User: An aspartate offers its negative charge from a helical face of the competence protein ComFB, from Gammaproteobacteria. That protein is the target, and the binder is a nanobody.

Target sequence: MRLDNSIHNYYEHLVLDYINLHFEEDLSDNYISDLICLTLNKLPPKYIRHEVDMAFYLPQVERLEMEGKVDKAIQEAQLFLKDAYPSKS

Starting nanobody: QVQLVESGGGLVQAGGSLRLSCAVSGRTRGIRLMGWFRQAPGKEREFVATISVIFGSTLYADSVKGRFTISRDTAKNMVFLQMNSLKIEDTALYYCAVGETSFTGYKIRESDFDYWGQGTQVTVSS

Predicted structure:
């Protein structure tokens, strides 16, 4: 049996939204892929089949809390990757 | 160092509207949360509304839900509170506040906010 393509982790959507809103296009694909991987591994599982269920049924305080977890996880992953992707600045 | 300047307060009749503004300046790069609190005479300061800088998600106190709207202008580092259908009970000193720590709790607290404005008075008359 294979995992159904309709099953995905809702935190993937939040991580991608964060990156699209706040990261510039000048970062390498390798850096972005490493960032996503490290970030998702710091987040709890939240598997869903129907994204619309999150839009209608997620309490606002829980949405804010999940978004805060993503923000914290991304900041930690960026700090970790600083050694692997050194910058001159 | 973050500095906040509120404006837009005043005297308004019940049922009326006001829009509060807060200009945020200084080292704003680390701000994660923006919000409004209020303190009525003889009462403790209470949460009104907050907006996430990162995702734009909002949360309101039950007492203002449906009447007040928080928003921000990302280009100008401003946060706004549109107050409609004002009641006498909304009379208070309104404070703008911002926080640098990602919110991960289950309840908004004053400790989630690191910098505070001086407040702007809103007085609602009958």
């Amino acid at each position: 049996m294979r995992l159904d393509n309709s099953i995905h982790n809702y935190y993937e959507h939040l991580v991608l939204d964060y990156i699209n809103l706040h990261f510039e296009e000048d970062l390498s694909d390798n850096y972005i892929s490493d960032l996503i991987c490290l970030t998702l591994n710091k987040l709890p599982p939240k598997y869903i089949r129907h994204e619309v269920d999150m839009a209608f049924y997620l309490p606002q305080v829980e949405r804010l809390e999940m978004e805060g977890k993503v923000d914290k996880a991304i900041q930690e992953a960026q700090l970790f990757l600083k050694d692997a992707y050194p910058s001159k600045s | 160092q973050v500095q906040l300047v509120e404006s837009g307060g005043g005297l308004v009749q019940a049922g009326g509207s006001l829009r509060l503004s807060c200009a945020v300046s200084g080292r704003t790069r680390g701000i994660r949360l923006m919000g409004w609190f209020r303190q009525a005479p003889g009462k403790e300061r209470e949460f009104v509304a907050t907006i996430s800088v990162i995702f734009g998600s909002t949360l309101y106190a039950d007492s203002v839900k449906g009447r007040f709207t928080i928003s921000r202008d990302t280009a100008k580092n401003m946060v706004f509170l549109q107050m409609n259908s004002l009641k006498i009970e909304d009379t208070a000193l309104y404070y703008c506040a911002v926080g640098e720590t990602s919110f991960t709790g289950y309840k908004i607290r004053e400790s989630d906010f690191d910098y505070w404005g001086q407040g702007t008075q809103v007085t609602v008359s009958s």

How do they meet?

Model: The aspartate is the target's Asp71, which forms a salt bridge with Arg32 in the binder's CDR1, while CDR2 and CDR3 lie against the surrounding helical surface. Numbering is sequential along each chain and follows no antibody scheme. All structures and outcomes here come from computer prediction, with nothing measured.

User: Does swapping the binder's Ser102 to Ile make it bind more or less tightly?

Model: About equally, by prediction, so the start remains the running best. In CDR3, serine hydrogen-bonds to the target's Asp71 and Gln75. Isoleucine cannot, but it keeps the packing on Gly68 and Asp71 and adds Lys72, which may compensate.

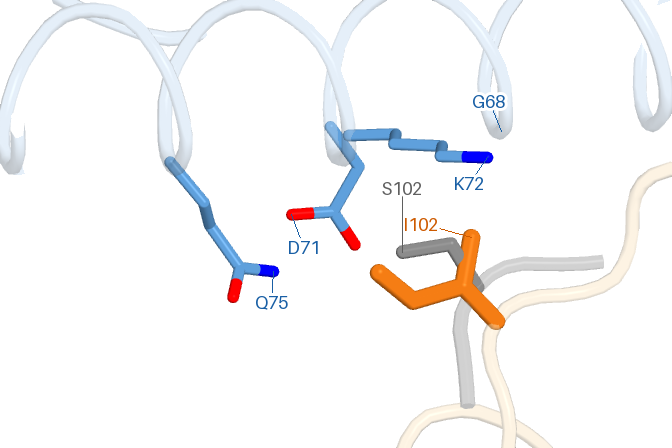
Ser102 to Ile, with the old side chain gray, the new one orange, and target Gly68, Asp71, Lys72 and Gln75 blue. The close-ups each come from a single predicted structure, whose polar contacts are dashed; the discussion ignores those that don't recur across predictions.

User: Does Phe103 to Val raise, lower or preserve binding?

Model: It sharply lowers predicted binding. This CDR3 ring rests on the target's Val61, Leu64 and Glu65. Valine probably covers too little of that patch, and the design has no reliable docked position.

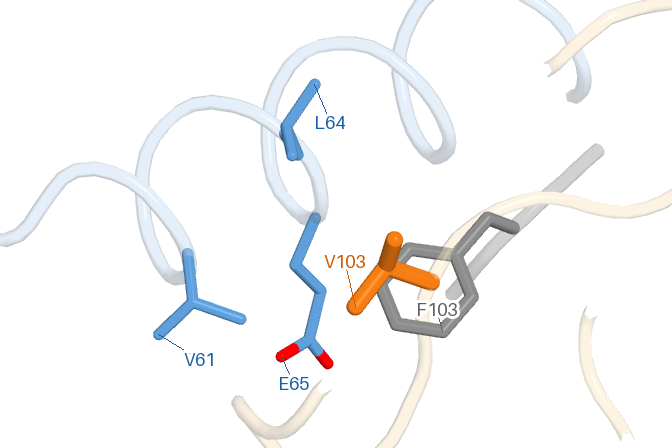
Phe103 to Val, with target Val61, Leu64 and Glu65.

User: Should Tyr106 to Val count as a gain?

Model: Yes, it gains predicted binding and becomes the running best. Both side chains at this CDR3 position only graze the target's Val61, so the contacts leave the gain unexplained.

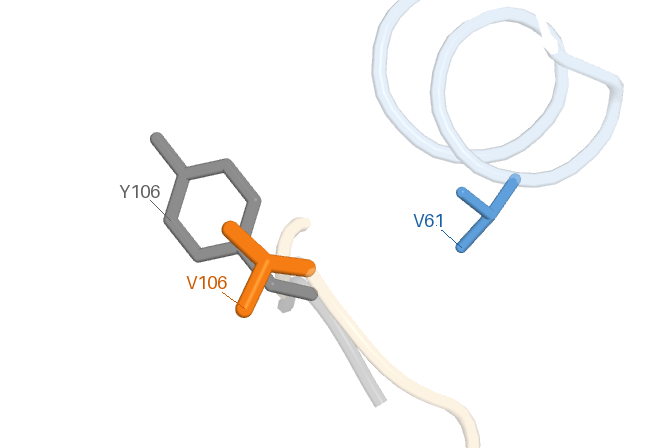
Tyr106 to Val, with target Val61.

User: Does Arg32 to Gln hurt binding?

Model: Yes, badly, in the prediction. Arginine pairs with the target's Asp71 and hydrogen-bonds to Gln75. Glutamine is shorter and uncharged, and no dependable binding arrangement emerges, suggesting that the salt bridge anchors the nanobody.

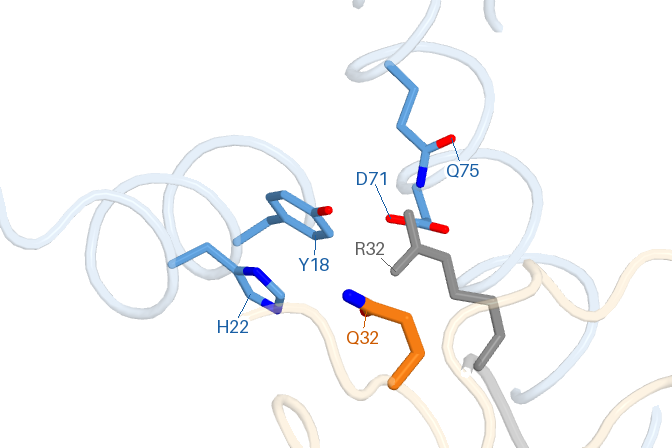
Arg32 to Gln, with target Tyr18, His22, Asp71 and Gln75.

User: After Ser102 to Tyr, how does the design compare with the running best?

Model: It is predicted to bind worse. Tyrosine packs on the target's Asp71, Lys72 and Gln75 but gives up Gly68 and the hydrogen bond to Asp71. The binder's Thr104 also leaves the target's Gly68 and Lys69, and Arg32 loses Gln75, as though the ring pushes the loop outward.

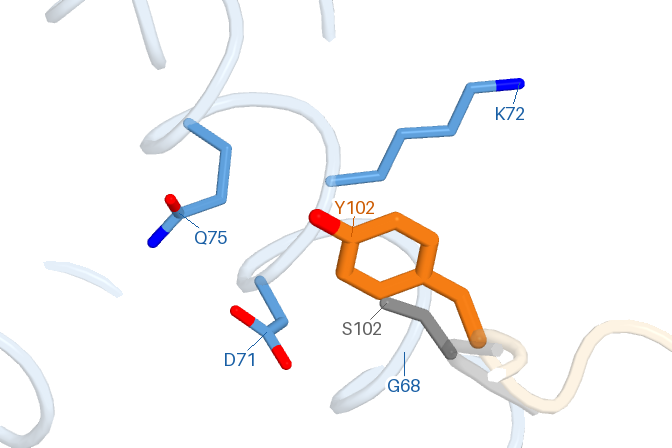
Ser102 to Tyr, with target Gly68, Asp71, Lys72 and Gln75.

User: With Arg32 to Gly and Phe103 to Ile together, is binding tighter or weaker?

Model: Far weaker, by prediction. The charge facing the target's Asp71 and the ring over Val61, Leu64 and Glu65 both disappear, and the nanobody cannot be placed with confidence. This design cannot apportion the loss between them.

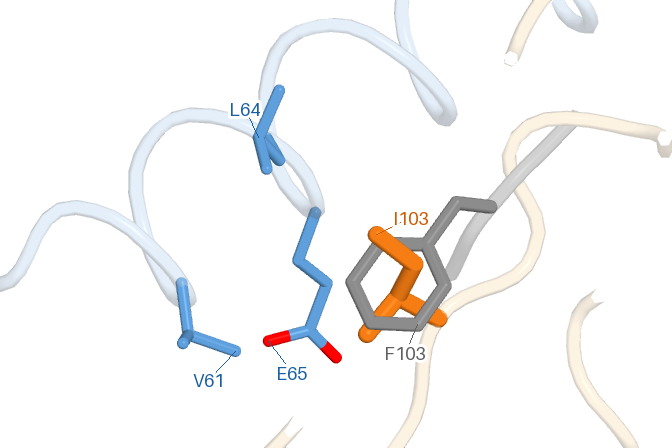
Phe103 to Ile, with target Val61, Leu64 and Glu65.

User: What does Phe103 to Ile do to binding by itself?

Model: It lowers predicted binding, though less drastically. Isoleucine holds the target's Leu64 but loses Val61 and Glu65, and the binder's Thr104 slips off Lys69. Hydrophobicity alone seems insufficient without the ring's breadth.

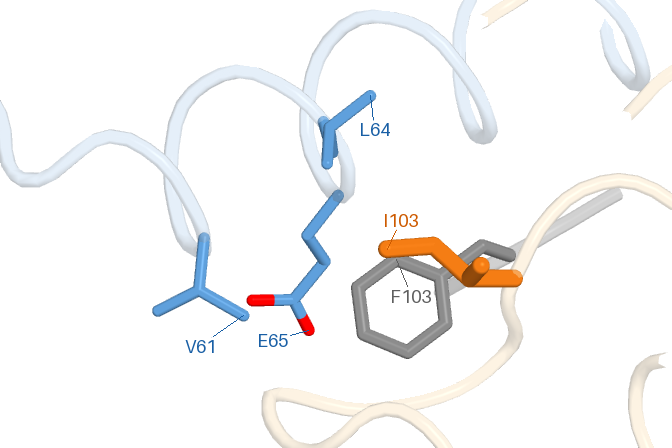
Phe103 to Ile as a single swap, with target Val61, Leu64 and Glu65.

User: Is Ser102 to Pro with Lys107 to Glu a gain?

Model: Yes, predicted binding improves, and both swaps join Val106 in the running best. Proline packs on the target's Gly68, Asp71 and Lys72, although the serine's hydrogen bond goes, as does Arg32's bond to Gln75. Position 107, also in CDR3, only brushes the target's Val61 before and after. Proline may stiffen the loop, but neither swap can be credited alone.

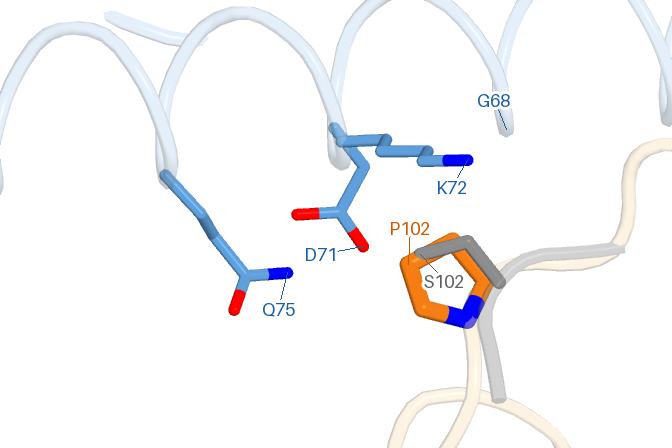
Ser102 to Pro, with target Gly68, Asp71, Lys72 and Gln75.

User: Does Arg32 to Thr with Ser57 to Tyr hurt?

Model: Yes, predicted binding falls steeply, with no trustworthy placement. Threonine cannot form a salt bridge with the target's Asp71, and tyrosine replaces a small CDR2 residue that hydrogen-bonds to Glu67. Losing arginine might be enough, so the tyrosine's effect is unknown.

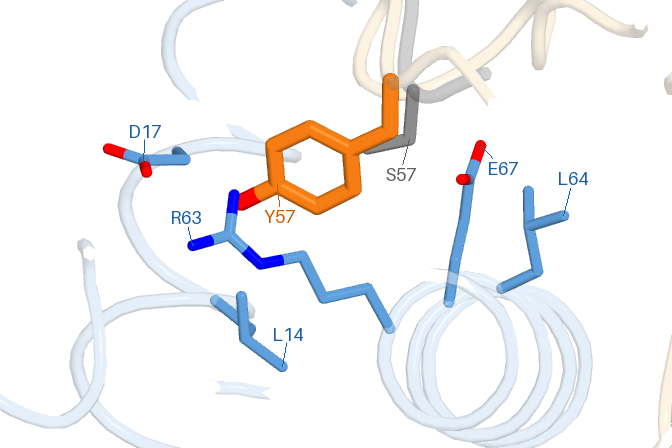
Ser57 to Tyr, with target Leu14, Asp17, Arg63, Leu64 and Glu67.

User: How does the design compare after Phe103 to Trp?

Model: It is predicted to bind far worse and finds no convincing fit. Tryptophan is aromatic too, but its double ring may be too large for the space phenylalanine occupies against the target's Val61, Leu64 and Glu65.

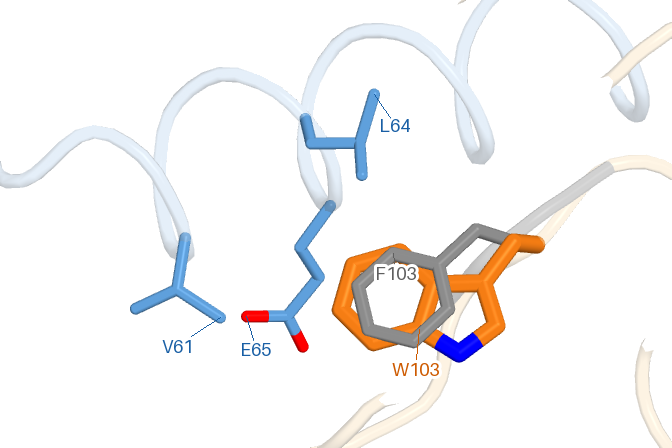
Phe103 to Trp, with target Val61, Leu64 and Glu65.

User: Does Ile54 to Ala tighten or weaken binding?

Model: It tightens predicted binding and is carried into the running best. This CDR2 residue keeps its packing on the target's Tyr18 and its backbone hydrogen bond to His22, while trading packing on His22 for Asp71. The binder's neighboring Phe55 now reaches the target's Val70, so the smaller side chain may let the loop settle closer.

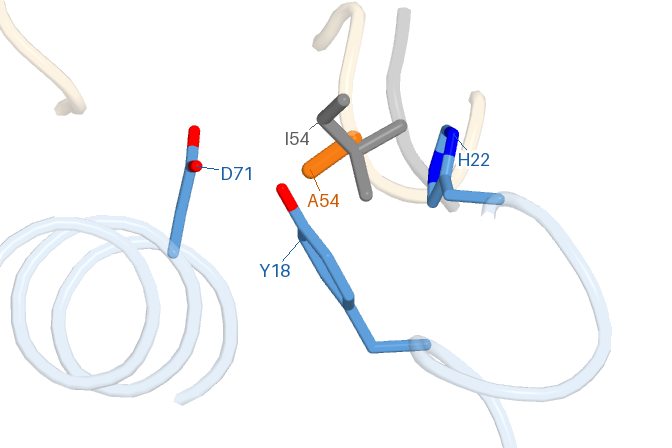
Ile54 to Ala, with target Tyr18, His22 and Asp71.

User: Do Ala54 to Val and Gly105 to His together raise, lower or preserve binding?

Model: They greatly lower predicted binding. Valine returns to packing on the target's His22 and loses Asp71, while the binder's Arg32 gains a hydrogen bond to Tyr18. Histidine, like glycine, hardly meets the target's Glu65. Added bulk at 54 or lost CDR3 flexibility at 105 could be responsible, but the contacts do not settle it.

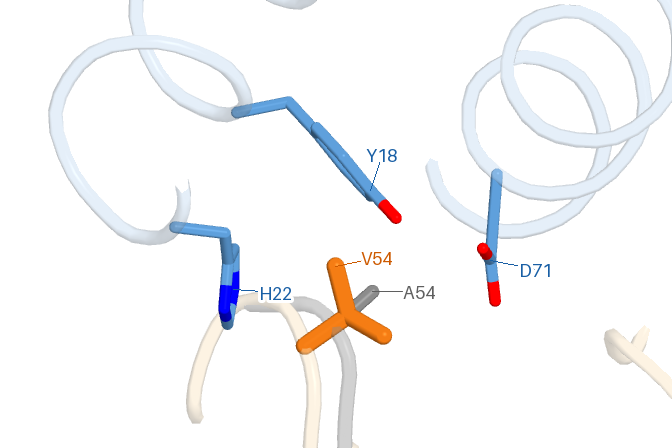
Ala54 to Val, with target Tyr18, His22 and Asp71.

User: Should Arg32 to Thr with Leu59 to Gln count as a gain?

Model: No, it is a large predicted loss, and the docking becomes uncertain. The salt bridge to the target's Asp71 goes again, and a polar amide replaces the CDR2 leucine lying on Gln60, Val61 and Leu64. That seems a poor match for a largely hydrophobic patch, but its separate cost is unknown.

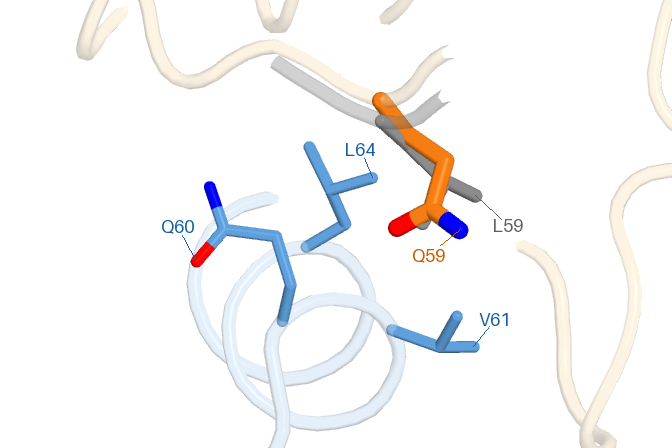
Leu59 to Gln, with target Gln60, Val61 and Leu64.

User: Does Ser52 to Val with Phe103 to Tyr hurt?

Model: Yes, severely, according to the prediction. In CDR2, serine skims the target's Leu64 and Glu67, whereas valine makes no consistent contact. Tyrosine keeps only Leu64. The binder's Leu59 also loses the target's Gln60 and Val61, and Pro102 loses Gly68, suggesting that both loops shift.

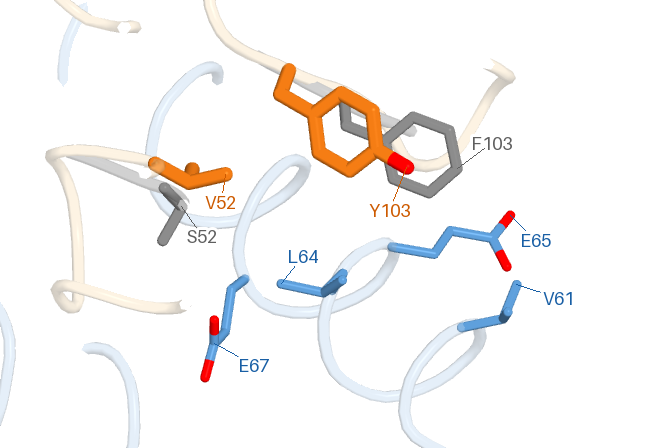
Ser52 to Val and Phe103 to Tyr, with target Val61, Leu64, Glu65 and Glu67.

User: Following Ala54 to Lys and Phe55 to Ile, how does the design compare?

Model: It is expected to bind far worse. Lysine keeps alanine's contacts and adds packing on the target's His22, and the binder's Arg32 regains its bond to Gln75. Isoleucine, however, retains Tyr18 and Glu67 while losing the ring's reach to Leu14 and Val70. Either that lost hydrophobic packing or crowding by lysine could contribute.

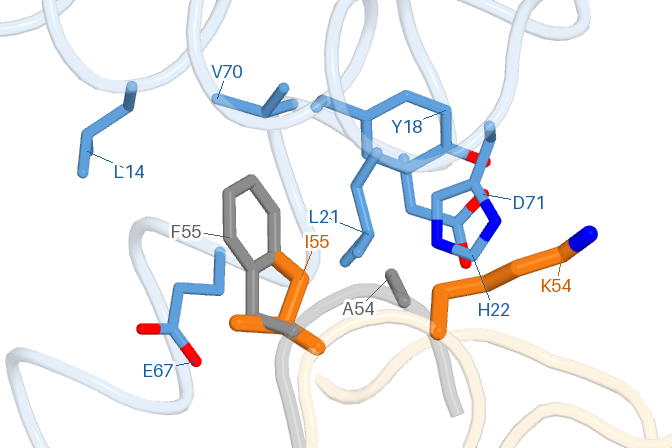
Ala54 to Lys and Phe55 to Ile, with target Leu14, Tyr18, Leu21, His22, Glu67, Val70 and Asp71.

User: Does Phe103 to Tyr alone bind more or less tightly than the running best?

Model: Less tightly, by prediction. The ring stays on the target's Leu64 and Glu65 but loses Val61, perhaps displaced by its added hydroxyl. The drop is milder than with Ser52 to Val alongside, implying that valine adds harm in that pairing.

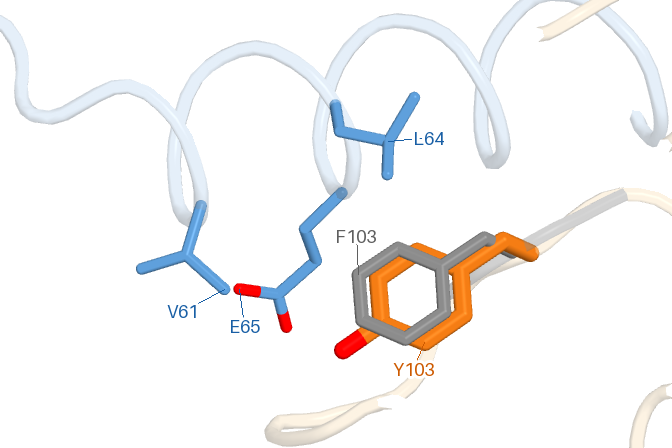
Phe103 to Tyr as a single swap, with target Val61, Leu64 and Glu65.

User: Which design is best overall?

Model: The one carrying Ile54 to Ala, Ser102 to Pro, Tyr106 to Val and Lys107 to Glu. It is predicted to bind far better than the start, with moderate confidence in the modelled interface.

Final sequence: QVQLVESGGGLVQAGGSLRLSCAVSGRTRGIRLMGWFRQAPGKEREFVATISVAFGSTLYADSVKGRFTISRDTAKNMVFLQMNSLKIEDTALYYCAVGETPFTGVEIRESDFDYWGQGTQVTVSS

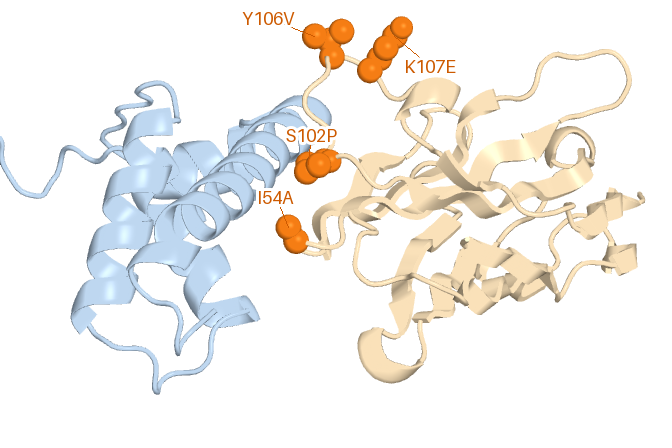
The final complex, with the target pale blue, the binder pale orange, and side chains that differ from the start as orange spheres.

User: What does this target want from a binder?

Model: The predictions favor arginine at binder position 32, facing the target's Asp71, and phenylalanine at 103, covering Val61, Leu64 and Glu65. In CDR2, they favor a small alanine at 54 beside the target's Tyr18. The best design also keeps Phe55 against the target's Leu14 and Val70, Ser57 bonded to Glu67, and Leu59 on Val61 and Leu64, though these binder residues change only in paired swaps.

In CDR3, position 102 can do without hydrogen bonds, and seems to suit a compact residue that stays on the target's Gly68, as the binder's Thr104 does. Valine is favored at 106 for unclear reasons, and Pro102 and Glu107 are supported only as a pair.

The predictions argue against removing the charge at 32, placing tyrosine at 102, or making the side chain at 103 smaller, larger or more polar.